# A minibinder against a bacterial DUF4390 domain-containing protein

## The starting design and how it sat

The starting design was an 80-residue minibinder that laid a strand, a helix and its N-terminal loop against a bacterial DUF4390 domain-containing protein. All structures and binding outcomes here were computed, not measured.

Target sequence: MKNYLGSGGRVFYIYLFMMILTVATPGTAKADMKPRMVDILITSSTENVLLYARLVDCFKTEMESAILAGVPAVFTLHLDVYQERSYLWNKHIVSKEIRRTIKYDNLKKIFSITTNGSSQPVIFPDFESAQKGMADLNGISVIPISYLSKGNNYYAEIRVKIDKVRLPFNMEYVLFFVSLWDFETPLYKIRFSY

Starting binder: MPPPPPLSSDAYRELIRLVREYLRKRRGDDDDDTDDDDDDDATYTLKITLDNGQVFEVTVVTDDDDDDDLTITLLPLPKL

Folding the sequences together gives this model.
Amino acid sequence: MKNYLGSGGRVFYIYLFMMILTVATPGTAKADMKPRMVDILITSSTENVLLYARLVDCFKTEMESAILAGVPAVFTLHLDVYQERSYLWNKHIVSKEIRRTIKYDNLKKIFSITTNGSSQPVIFPDFESAQKGMADLNGISVIPISYLSKGNNYYAEIRVKIDKVRLPFNMEYVLFFVSLWDFETPLYKIRFSY
Amino acid sequence: MPPPPPLSSDAYRELIRLVREYLRKRRGDDDDDTDDDDDDDATYTLKITLDNGQVFEVTVVTDDDDDDDLTITLLPLPKL
């Protein structure tokens, strides 16, 4: 009769497992670029504390494709200002959000950026210039100077969240999982004295 | 005459460039035997003069993780 004891199957399974392991190993240690804020400057005008900064790595390929397909993208700048106190918890003074929405008009072949504090969009003829318009933070009002008292230490917490605008009802839950992978910068804590 | 504007985009870029140039020169001293101090996460106070003659006294905080990450604070606004 047969001399099969199943021992050949054990050796075959070992080779098959090793081959599967080799093929199934993803050789995709890609450097994931995270959005971040660089060149952060806190200064003042006569009336306001102002923020200057640049966002980098804030346009991933998938997001760029979605924008060009007509899906708006939203950058939300979150600003919180606290007063440091030596023997008490830090006092929260102001919380502020500034939203910028980039949209591509396929018919006119133009990009527009709308800020929640403005009724007029800024028009850009090409994607590169619109991307700079979204990424550049030039003189953003953080807090009025009148809210500060001399001789005190403060800090601003700053973060940008980058989301896609939700699509109509029956598309929302599909793109919702994609938007859960949307980007945010680290939280930046910038100390200043007045 | 309108009130003085906030820091212009050109002045902002120039200020950042000059601060980065200073930091690059400071880090470029490879044979600095006098560097016995723990000078890693440091706060610097610098005077920066722009091409238009404006002088800024800036406090620079560097992040030891990335030389491209730069935080600058100045208050009050420099005099004109």
């Amino acid at each position: 009769m047969k001399n099969y004891l199943g021992s050949g199957g054990r050796v075959f399974y070992i080779y098959l497992f090793m081959m599967i392991l080799t093929v199934a190993t993803p050789g995709t240690a890609k450097a994931d670029m995270k959005p971040r804020m660089v060149d952060i400057l806190i200064t003042s005008s006569t009336e306001n504390v102002l923020l200057y900064a640049r966002l980098v790595d804030c346009f991933k390929t998938e997001m760029e494709s979605a924008i060009l397909a007509g899906v708006p993208a939203v950058f939300t700048l979150h600003l919180d200002v606290y007063q440091e106190r030596s023997y008490l918890w830090n006092k929260h003074i102001v919380s502020k959000e500034i939203r910028r929405t980039i949209k591509y008009d396929n018919l006119k072949k133009i990009f527009s950026i709308t800020t929640n504090g403005s009724s007029q969009p800024v028009i850009f003829p090409d994607f590169e210039s619109a991307q700079k318009g979204m990424a550049d933070l030039n003189g953003i009002s953080v807090i009025p100077i009148s809210y500060l008292s001399k001789g005190n230490n403060y800090y601003a917490e700053i973060r940008v969240k980058i989301d896609k605008v939700r699509l109509p009802f029956n598309m929302e839950y599909v793109l919702f999982f994609v938007s859960l992978w949307d980007f945010e910068t680290p939280l930046y804590k910038i100390r200043f004295s007045y | 005459m309108p009130p003085p504007p906030p820091l212009s985009s050109d002045a902002y870029r120039e200020l950042i460039r000059l601060v980065r140039e200073y930091l690059r020169k400071r880090r470029g001293d490879d044979d600095d035997d006098t560097d016995d101090d723990d000078d890693d996460d440091a706060t610097y106070t610098l005077k920066i003069t722009l091409d238009n003659g404006q002088v800024f006294e800036v406090t620079v905080v560097t992040d030891d993780d990335d030389d491209d990450d730069l935080t600058i604070t100045l208050l009050p606004l420099p005099k004109l």

The binder's third strand paired with a target strand, with Leu70, Ile72 and Leu74 making backbone hydrogen bonds along the target's Ile40 to Thr43. From the binder's helix, Tyr12 rested on target Leu41 and Tyr52 and hydrogen-bonded to the backbone of Asp39, whose side chain formed a salt bridge with binder Arg20. In the N-terminal loop, Pro6 and Leu7 lay against target Leu50 and Tyr52, respectively.

Each variant was compared with the baseline, the best design up to that point. All mutations were in the binder.

## The helix and the paired strand

Arg13→Pro/Leu70→Val underperformed the starting design in silico. Proline removed a positive charge near target Lys132, but Val70 only grazed target Asp39, losing the backbone hydrogen bond that leucine had made with Ile40, and the pose shifted. A proline may have distorted the helix, though the two effects could not be separated.

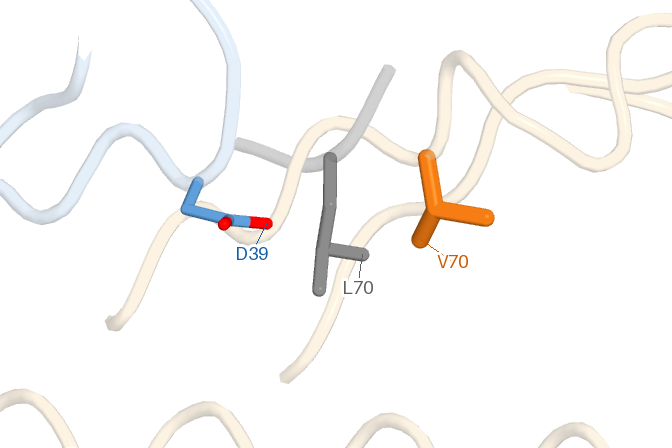
Leu70→Val beside target Asp39, with the old side chain gray, the new one orange and target residues blue, as in every close-up. Each close-up shows one of several predicted models, with close polar atoms joined by dashes; the text counts only contacts that most of the models share.

Tyr12→Leu/Arg13→Glu/Ile16→Lys was predicted to be strongly deleterious. No reliable binding arrangement emerged, so the new contacts could not be read. Glu13 and Lys16 might have been expected to complement target Lys132 and Asp39, but the variant also gave up the tyrosine's ring and hydroxyl and Ile16's packing against Asp39.

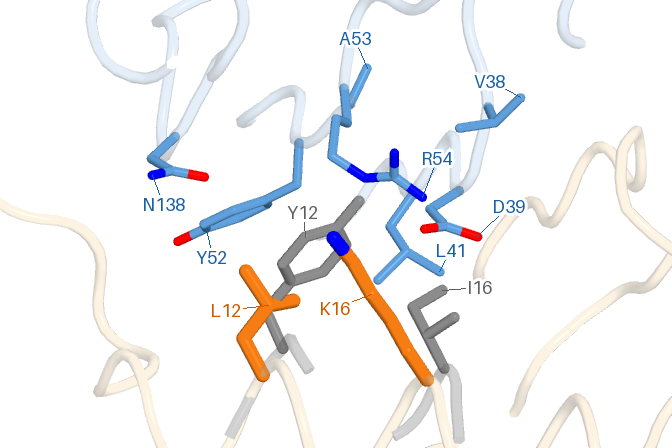
Tyr12→Leu and Ile16→Lys near target Asp39, Leu41 and Tyr52.

With Asp69→Phe/Ile72→Val, the modelled interaction got stronger, and this variant became the baseline. Position 69, just before the binder's third strand, exchanged a salt bridge with target Arg36 for packing against Tyr188. Val72 kept the backbone bonds to target Ile40 and Ile42 and the contact with Leu41, which binder Leu7 now also reached. The new aromatic contact was a plausible source of the gain, but was not tested alone.

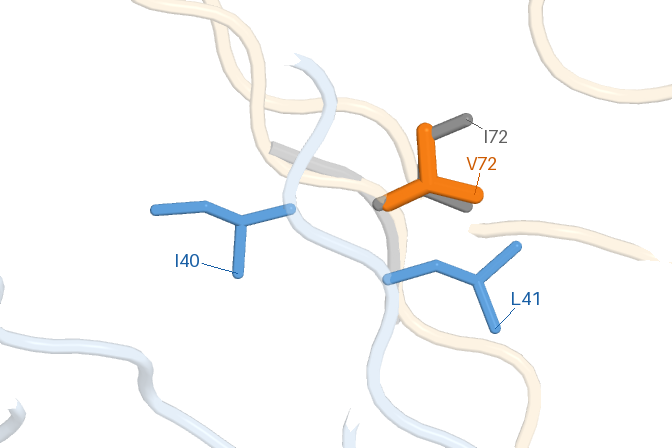
Ile72→Val against target Ile40 and Leu41.

Arg20→Lys was predicted to be neutral and was not kept. Lysine preserved the salt bridge with target Asp39, although it sat near the similarly charged Arg54, and binder Leu7 lost touch with Leu41. Either positive side chain apparently served at this helix position.

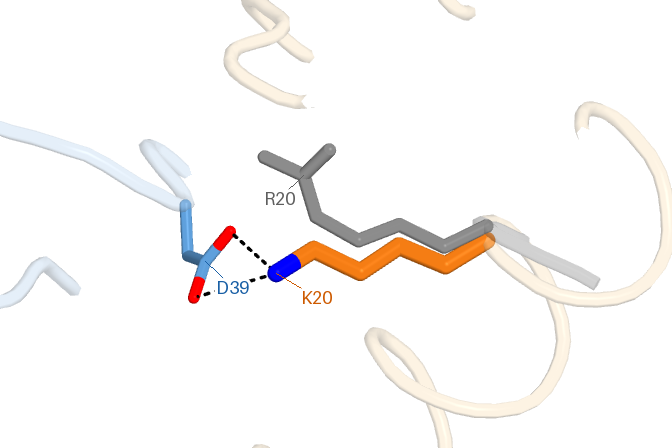
Arg20→Lys next to target Asp39.

Thr71→Ala outperformed the baseline in silico and was carried forward. Threonine had touched target Ile40 and Ile190, whereas alanine touched only Ile190, and the contact between binder Leu7 and target Leu41 again dropped out. Reduced contact did not explain the gain; perhaps this nonpolar patch preferred a methyl group to a partly buried hydroxyl.

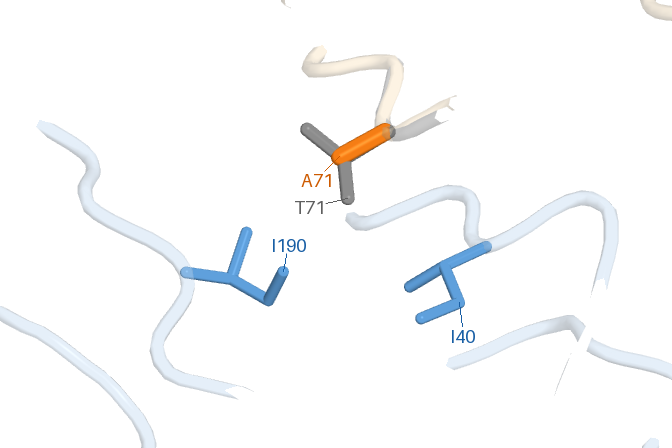
Thr71→Ala facing target Ile40 and Ile190.

## The surface around target Leu41 and Tyr52

Tyr12→Phe/Arg13→Met/Ile16→Leu/Leu74→Met was predicted to destabilize the complex severely, and gave no dependable pose. Phenylalanine lacked the hydroxyl for bonding to the backbone of target Asp39, and methionine could not replace the salt bridge that Arg13 made with target Asp136 in this baseline. The side chains that had packed against target Asp39 (Ile16) and against Leu41 and Thr43 (Leu74) also changed shape, so no single cause could be assigned.

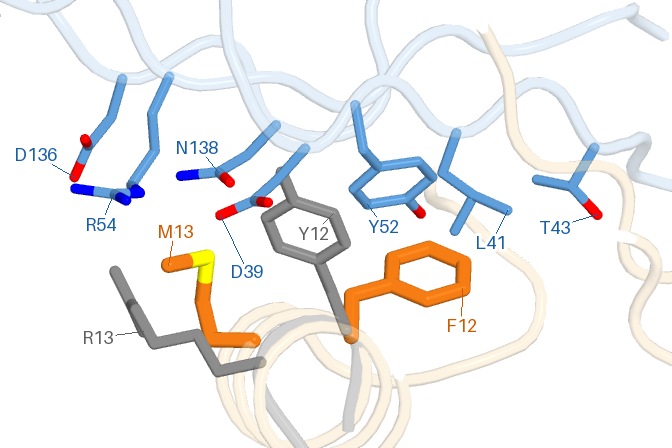
Tyr12→Phe and Arg13→Met near target Asp39, Tyr52 and Asp136, with the variant laid onto the earlier design's pose.

Leu7→Trp/Ala71→Phe/Val72→Leu fell far below the baseline in silico. Trp7 kept leucine's interactions with target Tyr52 and added packing on Leu41 and Thr43, plus a hydrogen bond to Thr43. Phe71 spread from target Ile190 onto Ile40 and Tyr188, while Leu72 retained the strand pairing. The pose shifted, however, suggesting that the combined bulk displaced the binder from a better fit despite the extra contacts.

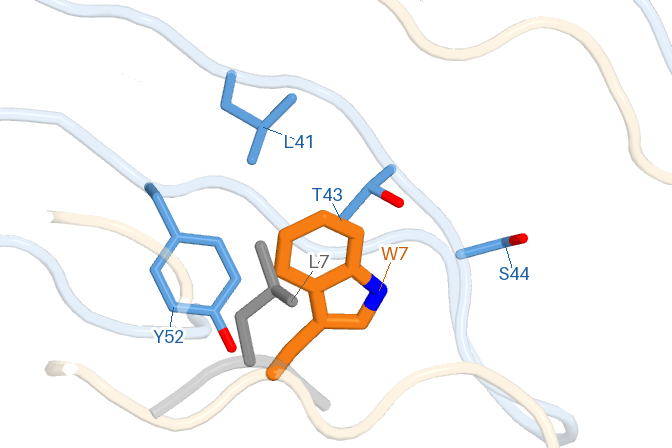
Leu7→Trp among target Leu41, Thr43 and Tyr52.

The modelled interaction became much weaker with Leu7→Phe/Tyr12→Gln. Phe7 kept its backbone bond to target Tyr52 but packed against Thr43 instead. Gln12 still touched target Leu41 and Tyr52, yet lost Ala53 and the hydrogen bond to Asp39, and binder Pro6 came away from target Leu50. A flexible amide was probably a poor substitute for a rigid ring holding a hydroxyl in place.

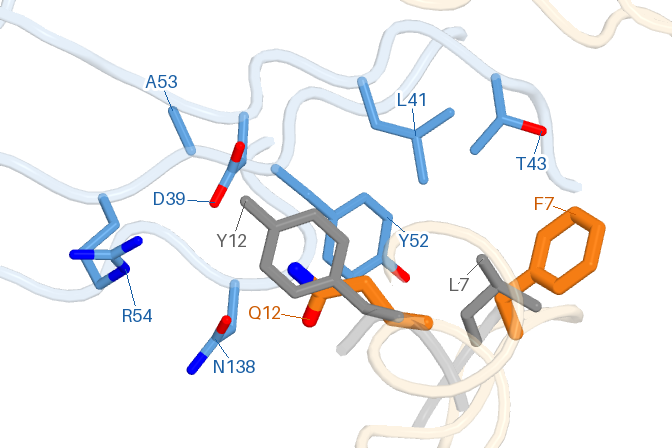
Tyr12→Gln and Leu7→Phe around target Asp39, Leu41, Thr43 and Tyr52.

Pro4→Glu/Leu7→Phe made no appreciable difference in silico, so the baseline stood. Proline had only brushed target Ser45, and glutamate found no lasting partner. Phe7 now covered target Leu41, Thr43 and Tyr52 with its backbone bond intact, and binder Tyr12 gained packing against Asp39. Since Phe7 was tolerated here, Gln12 was the likelier cause of the previous loss.

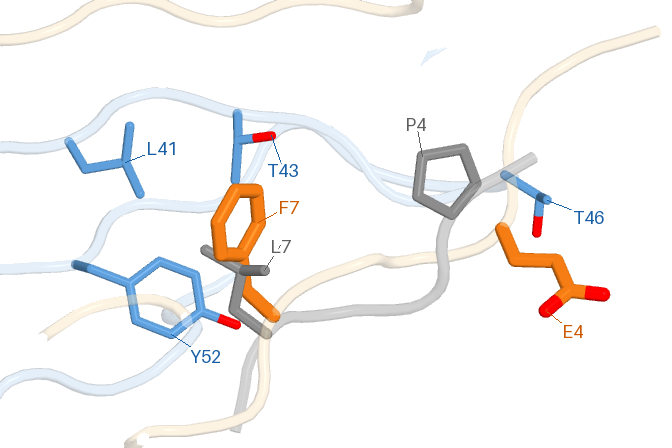
Leu7→Phe and Pro4→Glu near target Leu41, Thr43, Thr46 and Tyr52.

Tyr12→His/Phe69→Tyr was predicted to be deleterious. Histidine retained the hydrogen bond and all of tyrosine's packing partners, adding contact with target Asp39, and Tyr69 stayed on target Tyr188. The contacts offered no clear explanation, although both mutations made a packed ring more polar, which may have raised the cost of burying it.

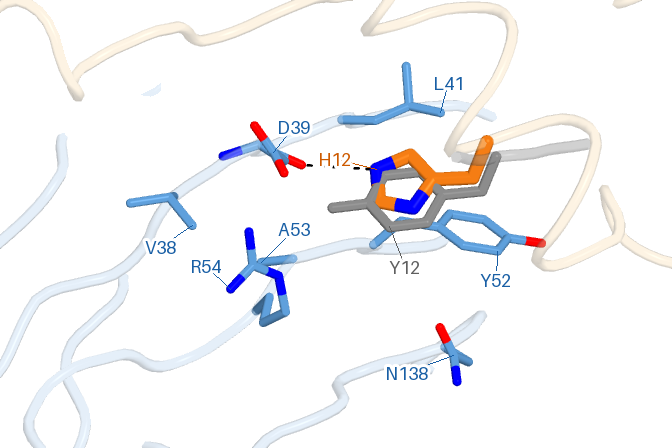
Tyr12→His beside target Asp39, Leu41, Tyr52 and Ala53.

## The N-terminal loop and the end of the paired strand

Pro4→Val/Thr73→Val/Leu74→Ile/Leu77→Glu was predicted to stabilize the complex and became the baseline. Val4 packed against target Ser45 and hydrogen-bonded through its backbone to Thr46, possibly helped by the amide NH that proline lacks. Ile74 kept its contact with target Leu41 and its pairing with Ile42, and traded packing on Thr43 for a backbone hydrogen bond to it. Position 73 remained in light contact, and position 77 had no steady partner before or after. The newly attached loop was an appealing explanation, but no mutation was isolated.

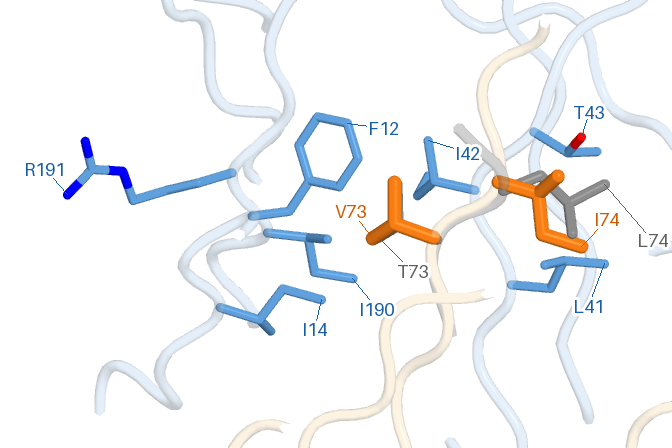
Leu74→Ile and Thr73→Val near target Leu41, Ile42, Thr43 and Ile190, with the old binder laid onto the new pose.

For Arg20→Pro/Glu57→Asp/Val73→Tyr/Ile74→Asp, the modelled interaction got weaker. Pro20 lost the salt bridge with target Asp39, while position 57, in the second strand, stayed out of contact. The third strand appeared to slip by one residue: Ala71 took over Val72's backbone bonds to target Ile40 and Ile42, and Tyr73 took Ile74's place against Leu41, Ile42 and Thr43. Asp74 merely skimmed target Ser44. The cost of placing a charge against Leu41 may have driven the slip.

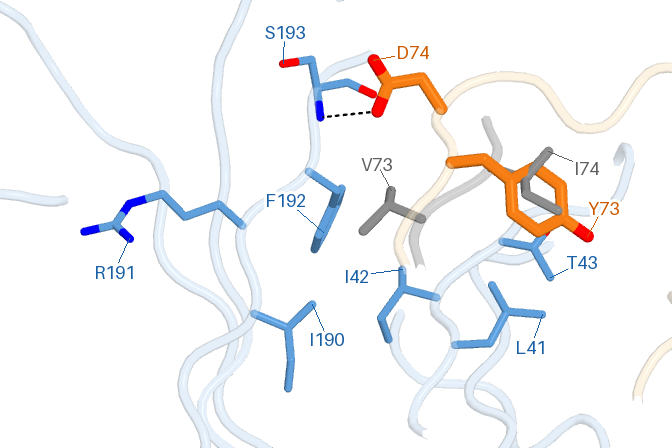
Val73→Tyr and Ile74→Asp along target Leu41, Ile42 and Thr43, near Phe192.

## The loop and helix over target Leu41

Leu7→Met/Glu77→Pro was predicted to be neutral and was set aside. Methionine preserved leucine's interactions with target Tyr52 and extended to Leu41, and binder Leu70 picked up target Tyr188. Position 77 again made no lasting contact. Position 7 thus seemed to accept several hydrophobic side chains without a clear preference.

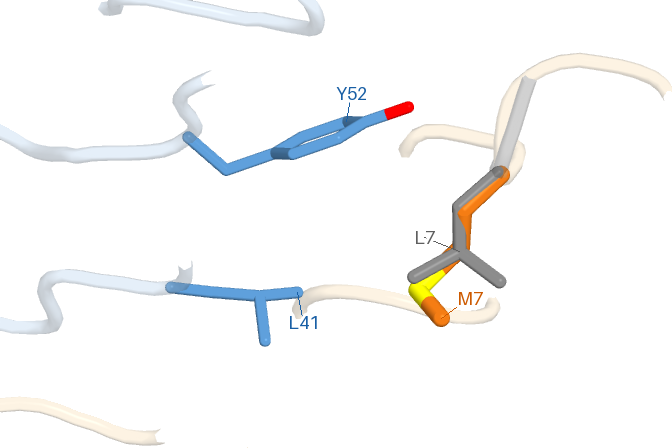
Leu7→Met against target Leu41 and Tyr52.

Leu15→Ile/Arg24→Asp/Asp67→Pro was predicted to be beneficial and was adopted. Leu15 had no steady contact in the baseline, whereas Ile15 packed against target Leu41. Binder Leu7 also gained target Leu41 and Thr43, and Tyr12 gained packing on Asp39, suggesting a snugger fit. Positions 24 and 67 remained out of contact, but indirect effects on charge or loop stiffness could not be excluded.

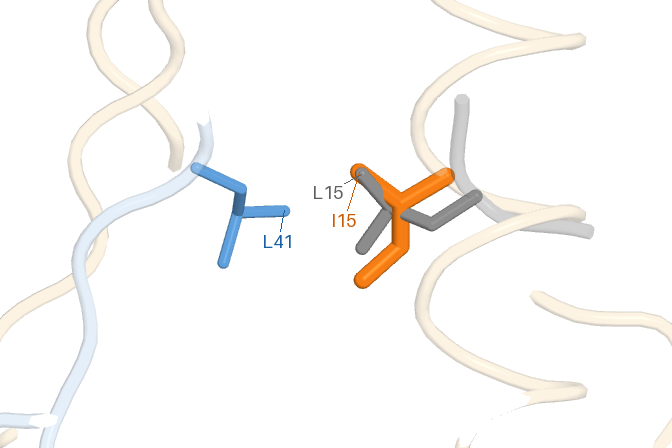
Leu15→Ile beside target Leu41.

Tyr12→Leu, made alone, underperformed the baseline by a wide margin in silico. Leucine still touched target Leu41 and Tyr52 but lost both the hydrogen bond and the packing with Asp39. Binder Val4 also let go of target Ser45 and Thr46. Hydrophobic contact alone apparently could not replace the tyrosine, which seemed to help position the N-terminal loop as well.

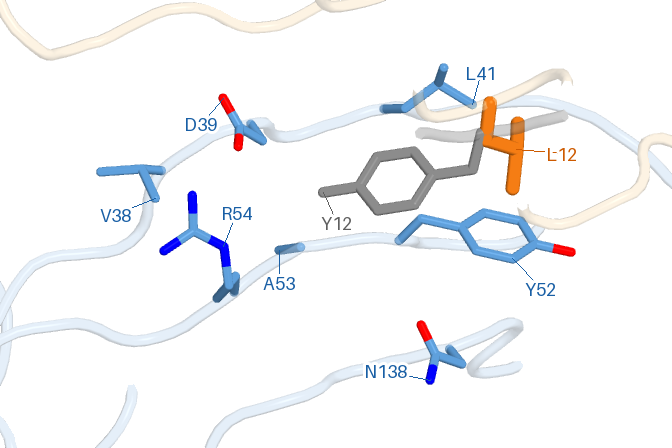
Tyr12→Leu near target Asp39, Leu41 and Tyr52.

## The complex as a whole

The best design was the variant that added Leu15→Ile/Arg24→Asp/Asp67→Pro to the previously accepted Asp69→Phe/Ile72→Val, Thr71→Ala and Pro4→Val/Thr73→Val/Leu74→Ile/Leu77→Glu. It far outperformed the starting design in silico, with a confidently predicted interface in which binder Asp68 now supplied the salt bridge to target Arg36.

Final binder: MPPVPPLSSDAYREIIRLVREYLDKRRGDDDDDTDDDDDDDATYTLKITLDNGQVFEVTVVTDDDDPDFLAVVILPEPKL

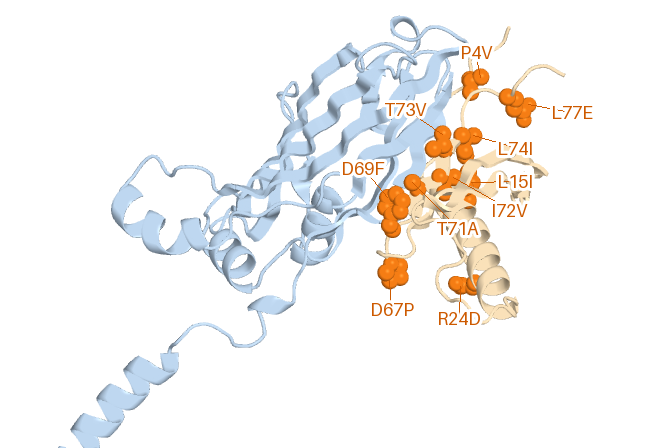
The final complex, with the target pale blue, the binder pale orange and side chains that differ from the start shown as orange spheres.

## What this target wants from a binder

The predictions favored a binder strand paired in register with target Ile40 to Thr43, with Leu70 and the compact hydrophobics Val72 and Ile74 supplying backbone bonds. Beside it, they favored a small alanine at binder position 71 over target Ile190, and the best design carried phenylalanine at 69 against target Tyr188.

In the binder's helix, the clearest predicted preference was tyrosine at 12, packed on target Leu41 and Tyr52 and bonded to the Asp39 backbone. Every variant replacing it fared worse, although only leucine was tested alone. The favored designs also placed hydrophobic residues at binder positions 7 and 15 around target Leu41, a positive charge at 20 facing Asp39, and valine at 4 with its backbone bonded to Thr46.

On the evidence of combined mutations, the predictions argued against prolines in the helix, a charge at position 74, and enlarging positions 7, 71 and 72 together.